Interviewer: The target is the sulfur carrier protein TusA from Gammaproteobacteria: MRGNLAAESGKFAGDDLRQLPENSPMKSEHTLDARGLLCPEPVMMLHAAVRKVAPGEVLQMLATDPSTQRDVPKFCQFLGYELVDHREEESEFVYWIRKAEA

The starting design is a 94-residue minibinder: QSLFDLASPRLQRRIRRLVRKMERALEEVAEEEGVSPELRRELEFFAGIAIQGFVERYVRRALRHGDDNVDERATLREFRRYLREFIRVYRAAQ

Co-folded model of the target and the binder:
Amino acid sequence: MRGNLAAESGKFAGDDLRQLPENSPMKSEHTLDARGLLCPEPVMMLHAAVRKVAPGEVLQMLATDPSTQRDVPKFCQFLGYELVDHREEESEFVYWIRKAEA
Amino acid sequence: QSLFDLASPRLQRRIRRLVRKMERALEEVAEEEGVSPELRRELEFFAGIAIQGFVERYVRRALRHGDDNVDERATLREFRRYLREFIRVYRAAQ
Repeated sequence: MRGNLAAESGKFAGDDLRQLPENSPMKSEHTLDARGLLCPEPVMMLHAAVRKVAPGEVLQMLATDPSTQRDVPKFCQFLGYELVDHREEESEFVYWIRKAEA
Repeated sequence: QSLFDLASPRLQRRIRRLVRKMERALEEVAEEEGVSPELRRELEFFAGIAIQGFVERYVRRALRHGDDNVDERATLREFRRYLREFIRVYRAAQ
């Protein structure tokens, strides 16, 4: 069995950014909320969402399925997109993905 | 340690059978939809992610609730649905 998923709530709140400078949120033009969904649904939603992202723009993706830690980097590598940053906080994951330039 | 390694030999055999059926379903859907070579390349990538995810959920249910509490037919039906939805999204983008 993979790691323990019984994490507490504790979504990162924007008002605390000044207290966690190494965890400053990346700027993004788009947000995809895939929390509560299980593989393969988050990656399928990501594939659909990047259609609306212009080259060079950043999409922020929220997820709770730990499989996204494996699948999102694979998705980026497959399409040539950049995984600019990612973060895990109490069983919630955030990914910042830059769509490749045309 | 993978979830597969925690499964009994009987469950492992059922998982291998399920994967073979998913692979056949992929070939059948690709043929039925008349997918181009480029779409097939992307479909196979997505299918690999989906197979891993559906198998992990299948095994997790079996380990928590017993082998009789898993439904292979429902899993295959969901897998075919996701393949067709992927194709629909891909074609809408082209």

Designer: Every structure and binding outcome here is a computed prediction, not a measurement.

Interviewer: The first design puts glutamine in place of the binder's Glu42 and isoleucine in place of Val89, which touch the target's Phe78 and Ala48 respectively. Does that favour or disfavour binding?

Designer: It is predicted to favour binding, and both substitutions carry forward. Gln42 keeps its contact and hydrogen-bonds to the target's Arg51, while the larger Ile89 reaches target Met44, His47 and Ala48. Either gain could be responsible, and together they apparently outweigh binder Tyr82 losing its hydrogen bond to target Glu41.

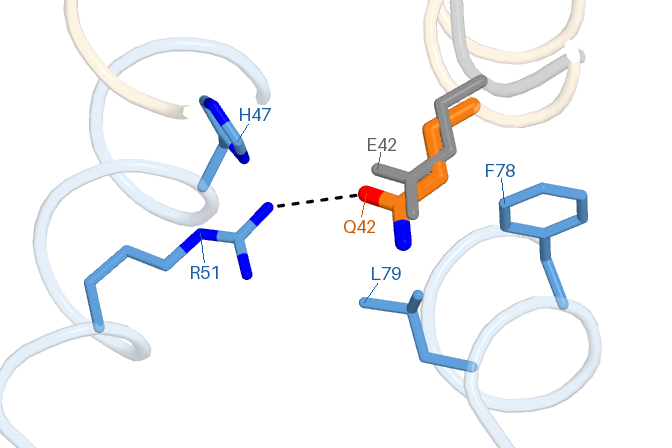
Glutamine (orange) in place of the binder's Glu42 (gray), with target His47, Arg51, Phe78 and Leu79 in blue. Only one of the repeated predictions is pictured each time, with dashes for its possible hydrogen bonds; some don't hold up in repeat predictions, and the text doesn't count them.

Interviewer: The binder's Phe46 now lies against target Val43, His47 and Phe75. With valine in its place, is this a stronger or weaker binder than the best design so far?

Designer: A weaker one, by prediction. Valine touches target Met44 instead, and binder Phe54 leaves target Pro40. The short side chain probably cannot fill the space the ring occupies.

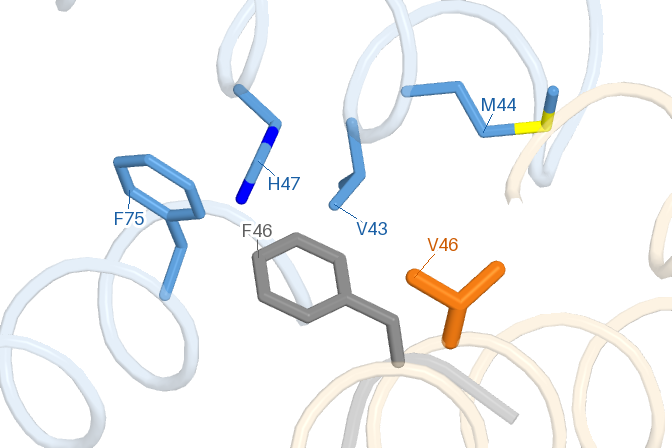
Valine in place of Phe46, with target Val43, Met44, His47 and Phe75.

Interviewer: Would methionine in place of Arg41, beside target Phe78, and glutamine in place of Ala93, beside target Arg51, tighten or loosen the grip?

Designer: Loosen it, in the model. Both positions keep their partners, and binder Tyr82 even regains its hydrogen bond to target Glu41, so the contacts don't explain the loss.

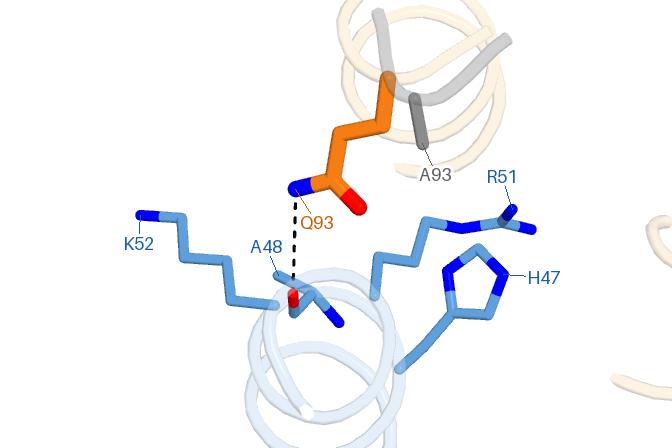
Glutamine in place of Ala93, with target His47, Ala48, Arg51 and Lys52.

Interviewer: The binder's Tyr90 only grazes target His47 and Arg51. Characterise the outcome with glutamine in its place.

Designer: Greatly impaired binding is predicted. Gln90 hydrogen-bonds to target His47, but binder Phe86 loses target Met44. The tyrosine may support neighbouring side chains despite making little direct contact.

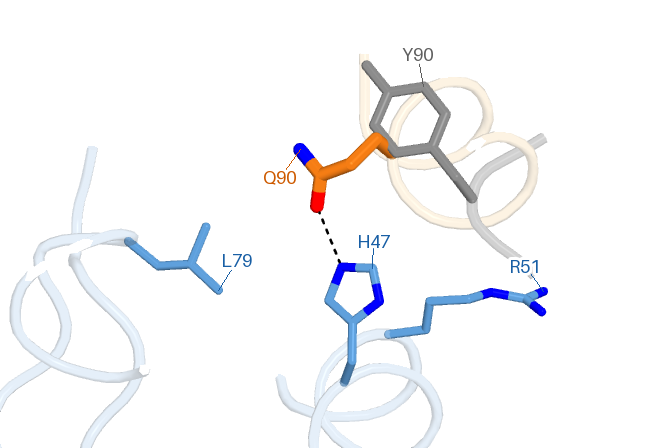
Glutamine in place of Tyr90, with target His47, Arg51 and Leu79.

Interviewer: Take glycine in place of Phe46, which meets target Val43, His47 and Phe75, with leucine in place of Phe54, which meets target Pro40. Is binding favoured or disfavoured?

Designer: Strongly disfavoured, as computed. Gly46 scarcely reaches target His47, Leu54 finds no lasting partner, and binder Ile89 loses target Ala48. Removing both rings likely costs hydrophobic packing, and glycine may also destabilise the binder's second helix.

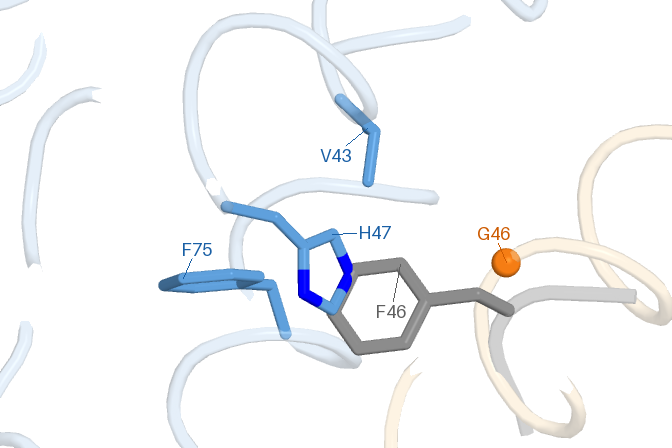
Glycine in place of Phe46, with target Val43, His47 and Phe75.

Interviewer: The binder's Gln42 hydrogen-bonds to target Arg51 and touches target Phe78, while its Phe54 rests on target Pro40. Do leucine in place of Gln42 and tyrosine in place of Phe54 make a stronger binder or a weaker one?

Designer: Neither; predicted binding is about equal, so they are not kept. The target's Phe78 and Pro40 stay in contact, and the hydrogen bond disappears. That bond may matter little, or the new side chains may compensate.

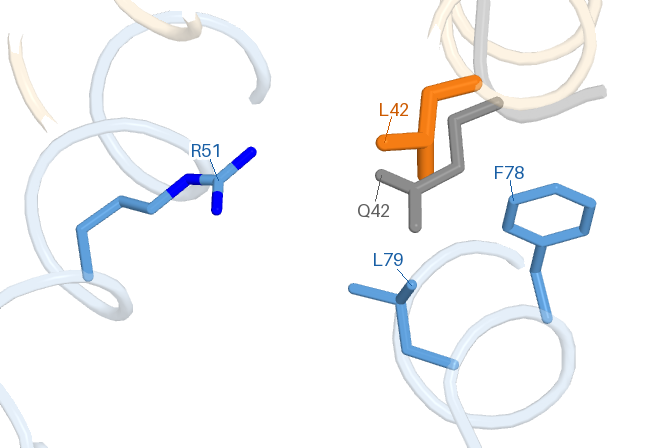
Leucine in place of Gln42, with target Arg51, Phe78 and Leu79.

Interviewer: What happens to the grip with isoleucine in place of Gln52, next to target Arg70, and asparagine in place of Phe86, next to target Met44 and His47?

Designer: It is predicted to loosen sharply. The binder has no reliable placement, so new contacts can't be described. Trading a large hydrophobic ring for a small polar group is a plausible cause, though either substitution could contribute.

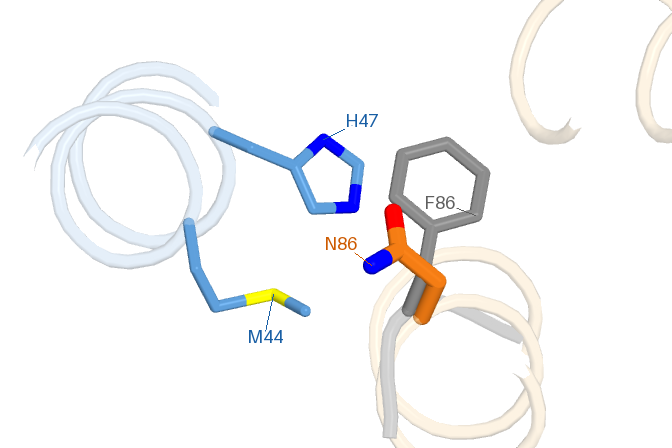
Asparagine in place of Phe86, overlaid on the earlier design's pose, with target Met44 and His47.

Interviewer: How would you characterise aspartate in place of Glu85, which leans on the target's Met44?

Designer: Essentially unchanged binding, by prediction, and Glu85 stays. The shorter aspartate only brushes that methionine, suggesting this contact contributes little.

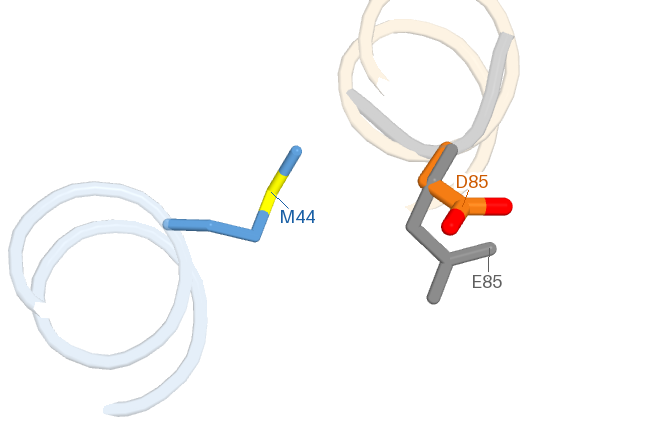
Aspartate in place of Glu85, with target Met44.

Interviewer: Next is tyrosine in place of Phe46, against target Val43, His47 and Phe75, plus aspartate in place of Gly53, which just reaches target Cys39. Favourable or unfavourable for binding?

Designer: Very unfavourable in the model, with no trustworthy bound arrangement. A charged side chain may not fit where glycine sits, or the added hydroxyl may be costly to bury. This design can't separate the two.

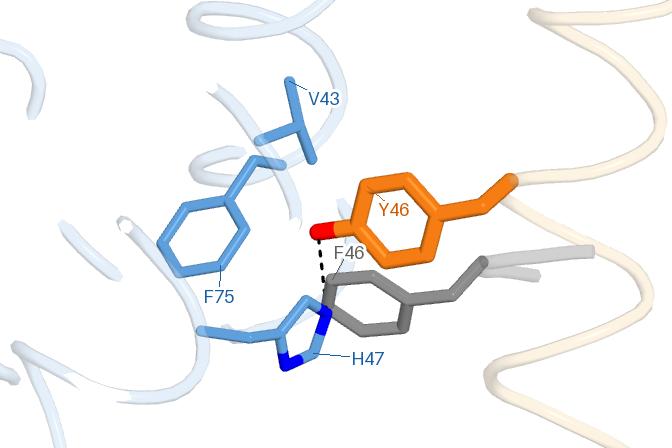
Tyrosine in place of Phe46, with target Val43, His47 and Phe75.

Interviewer: The binder's Phe86 spans target Met44 and His47. With isoleucine in its place, is the binder stronger or weaker?

Designer: Much weaker, as predicted. Ile86 retains only target His47. Binder Phe46 trades target Val43 for Phe78 and Leu79, and binder Phe45 loses target Phe75. Hydrophobicity alone seems insufficient at position 86; the ring's reach and flat shape probably matter.

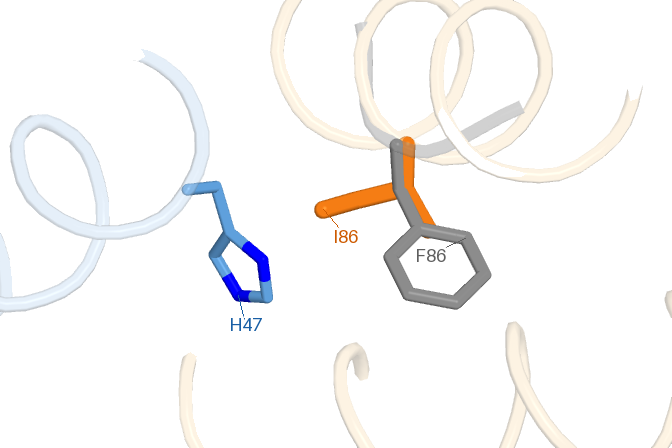
Isoleucine in place of Phe86, with the old binder overlaid on the new pose and target His47 shown.

Interviewer: Would tyrosine in place of that same Phe86, with glutamate in place of Ala93 beside target Arg51, tighten or loosen the hold?

Designer: The computed hold loosens greatly. Tyr86 keeps target His47, but both it and binder Ile89 lose target Met44. Glu93 merely skims target Arg51 and Lys99, forming no salt bridge. As with isoleucine, poorer coverage of the methionine may be to blame, though the glutamate could contribute.

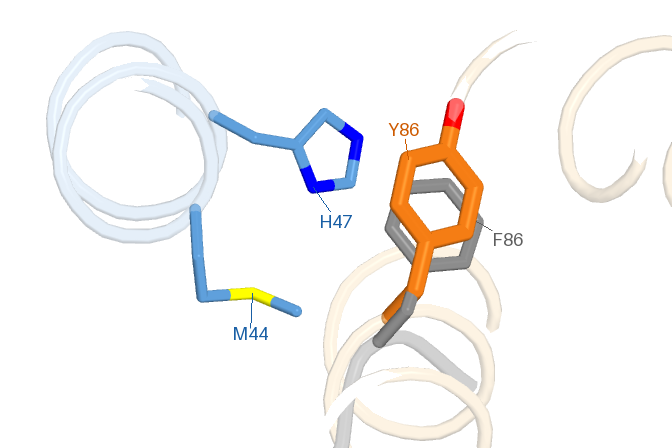
Tyrosine in place of Phe86, with target Met44 and His47.

Interviewer: The binder's Tyr82 sits on target Pro40 and Met44. What is the outcome with glutamate in its place?

Designer: Improved binding is predicted, and Glu82 carries forward. It keeps both contacts and adds target Glu41, despite their like charges. Binder Phe46 moves from target Val43, His47 and Phe75 to Pro40 and Met44, and binder Gln42 gains a hydrogen bond to target His47. This rearrangement may outweigh the repulsion, but the contacts give no clear explanation.

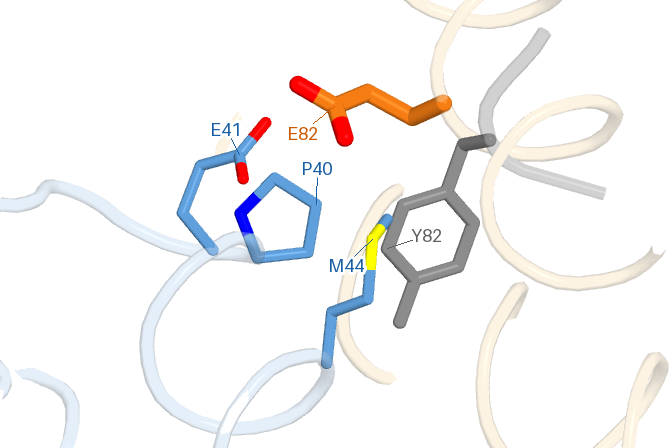
Glutamate in place of Tyr82, with target Pro40, Glu41 and Met44.

Interviewer: The binder's Arg41 touches target Phe78, while its Arg57 touches target Leu38 and hydrogen-bonds to the backbone of target Cys39. Do tryptophan in place of Arg41 and tyrosine in place of Arg57 favour or disfavour binding?

Designer: They heavily disfavour predicted binding, and the binder shifts. Trp41 covers target Phe78 and Leu79, while Tyr57 and binder Phe54 move to the target's Met1 and Arg2. Binder Gln52 also loses its hydrogen bond to target Arg70. Contacts with a probably flexible chain end may be a poor exchange for those around target Cys39 and Pro40.

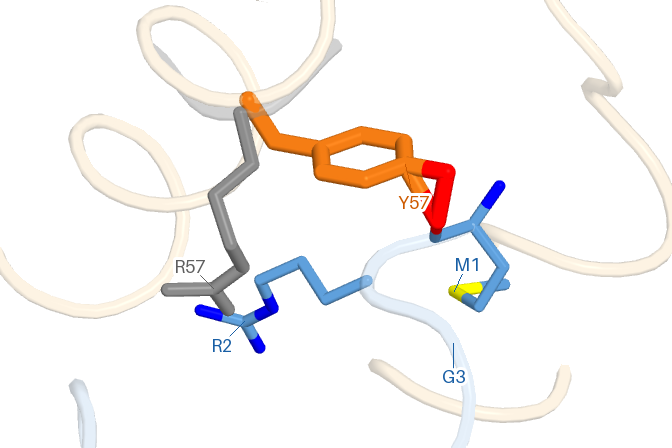
Tyrosine in place of Arg57, with the old binder overlaid on the new pose and target Met1, Arg2 and Gly3 shown.

Interviewer: Consider aspartate in place of Gln42, which hydrogen-bonds to target His47 and touches target Phe78, with glutamine in place of Ala93, beside target Arg51. A tighter grip or a looser one?

Designer: Tighter, in the model, making this the best design so far. Asp42 keeps both interactions and also nestles against that histidine. Gln93 hydrogen-bonds to target Arg51 and the backbone of target Ala48, although binder Ile89 loses that alanine. The new bonds may help, but Gln93 also appears, without them, in the weaker design with Met41, so its value may depend on its surroundings.

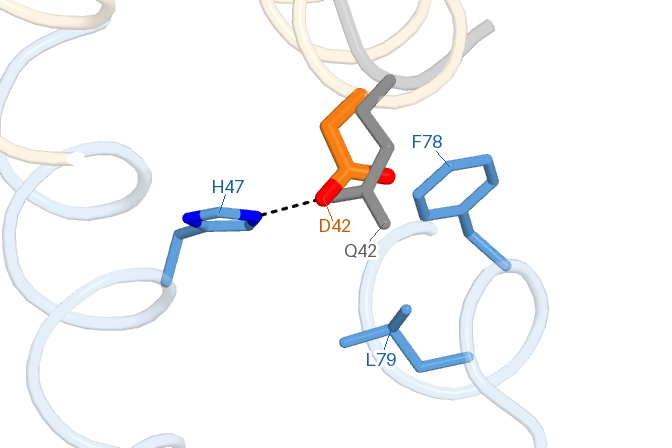
Aspartate in place of Gln42, with target His47, Phe78 and Leu79.

Interviewer: The binder's Phe45 lies among target Lys74, Phe75 and Phe78, and its Tyr90 now rests against target His47 and Arg51. Characterise valine in place of Phe45 together with aspartate in place of Tyr90.

Designer: Impaired binding is expected. The binder shifts, with Val45 touching target Phe78 and Leu79. Asp90 forms a salt bridge with target Arg51 and a hydrogen bond to target His47, while binder Asp42 loses its own bond to that histidine. The polar gains apparently don't repay the loss of two aromatic rings.

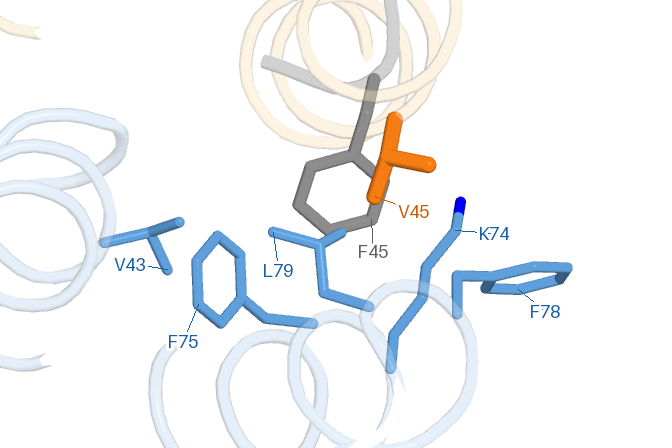
Valine in place of Phe45, with target Val43, Lys74, Phe75, Phe78 and Leu79.

Interviewer: Is binding favoured or disfavoured by glutamine in place of Arg41, on target Phe78, and arginine in place of Ile89, on target Met44?

Designer: Markedly disfavoured, by prediction. Gln41 hardly reaches the phenylalanine, while Arg89 still meets the methionine. Lost packing at position 41, a charge beside a hydrophobic patch at 89, or both could account for it.

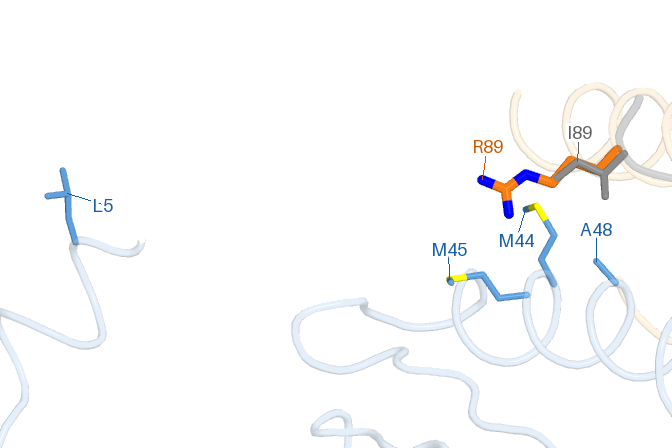
Arginine in place of Ile89, with target Leu5, Met44, Met45 and Ala48.

Interviewer: With tyrosine in place of Phe45, amid target Lys74, Phe75 and Phe78, is the binder stronger or weaker than the best design so far?

Designer: Far weaker, as computed, and its position on the target becomes uncertain. Only a hydroxyl is added, which suggests this site lacks the room or a hydrogen-bonding partner for it.

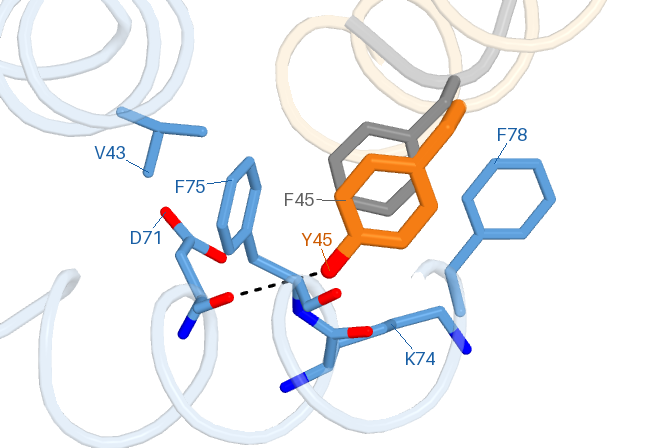
Tyrosine in place of Phe45, with target Val43, Asp71, Lys74, Phe75 and Phe78.

Interviewer: Which design is best overall?

Designer: The one with aspartate in place of Glu42, glutamate in place of Tyr82, isoleucine in place of Val89 and glutamine in place of Ala93. Its predicted binding is far better than the starting design's, and its interface is modelled with confidence.

Its sequence is: QSLFDLASPRLQRRIRRLVRKMERALEEVAEEEGVSPELRRDLEFFAGIAIQGFVERYVRRALRHGDDNVDERATLREFRRELREFIRIYRAQQ

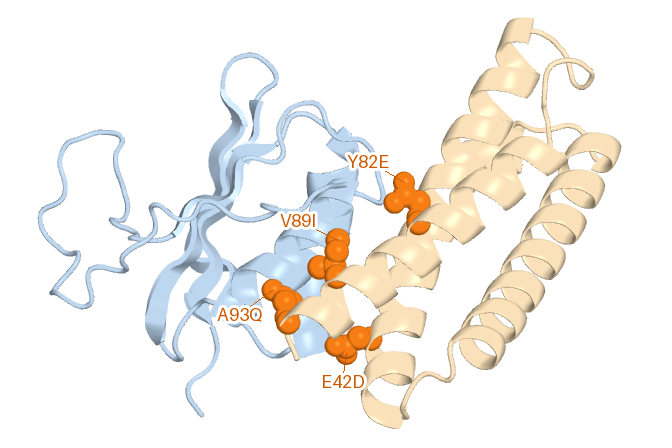
The whole final complex, with the target pale blue, the binder pale orange and side chains that differ from the start as orange spheres.

Interviewer: What does this target want from a binder?

Designer: The predictions favour a hydrophobic face built from the binder's second and third helices. Phe45 meets target Lys74, Phe75 and Phe78; Phe46 covers target Pro40 and Met44; and Phe86 spans target Met44 and His47. Every design replacing one of these phenylalanines fares worse, as does each replacing Tyr90. The binder's Ile49, Phe54 and Ile89 extend that face.

Around it, the predictions favour polar side chains that can hydrogen-bond: Asp42 to target His47, Gln93 to target Ala48 and Arg51, and Arg57 to the backbone of target Cys39. The binder's Gln52 and Glu56 engage target Arg70, and its Arg41 lies on target Phe78, though none of these is tested alone. Glutamate is preferred to tyrosine at binder position 82, and position 85 accepts either acidic residue.

They argue against shrinking the central rings, adding a hydroxyl at position 45, or giving up aromatic packing for an extra hydrogen bond or salt bridge.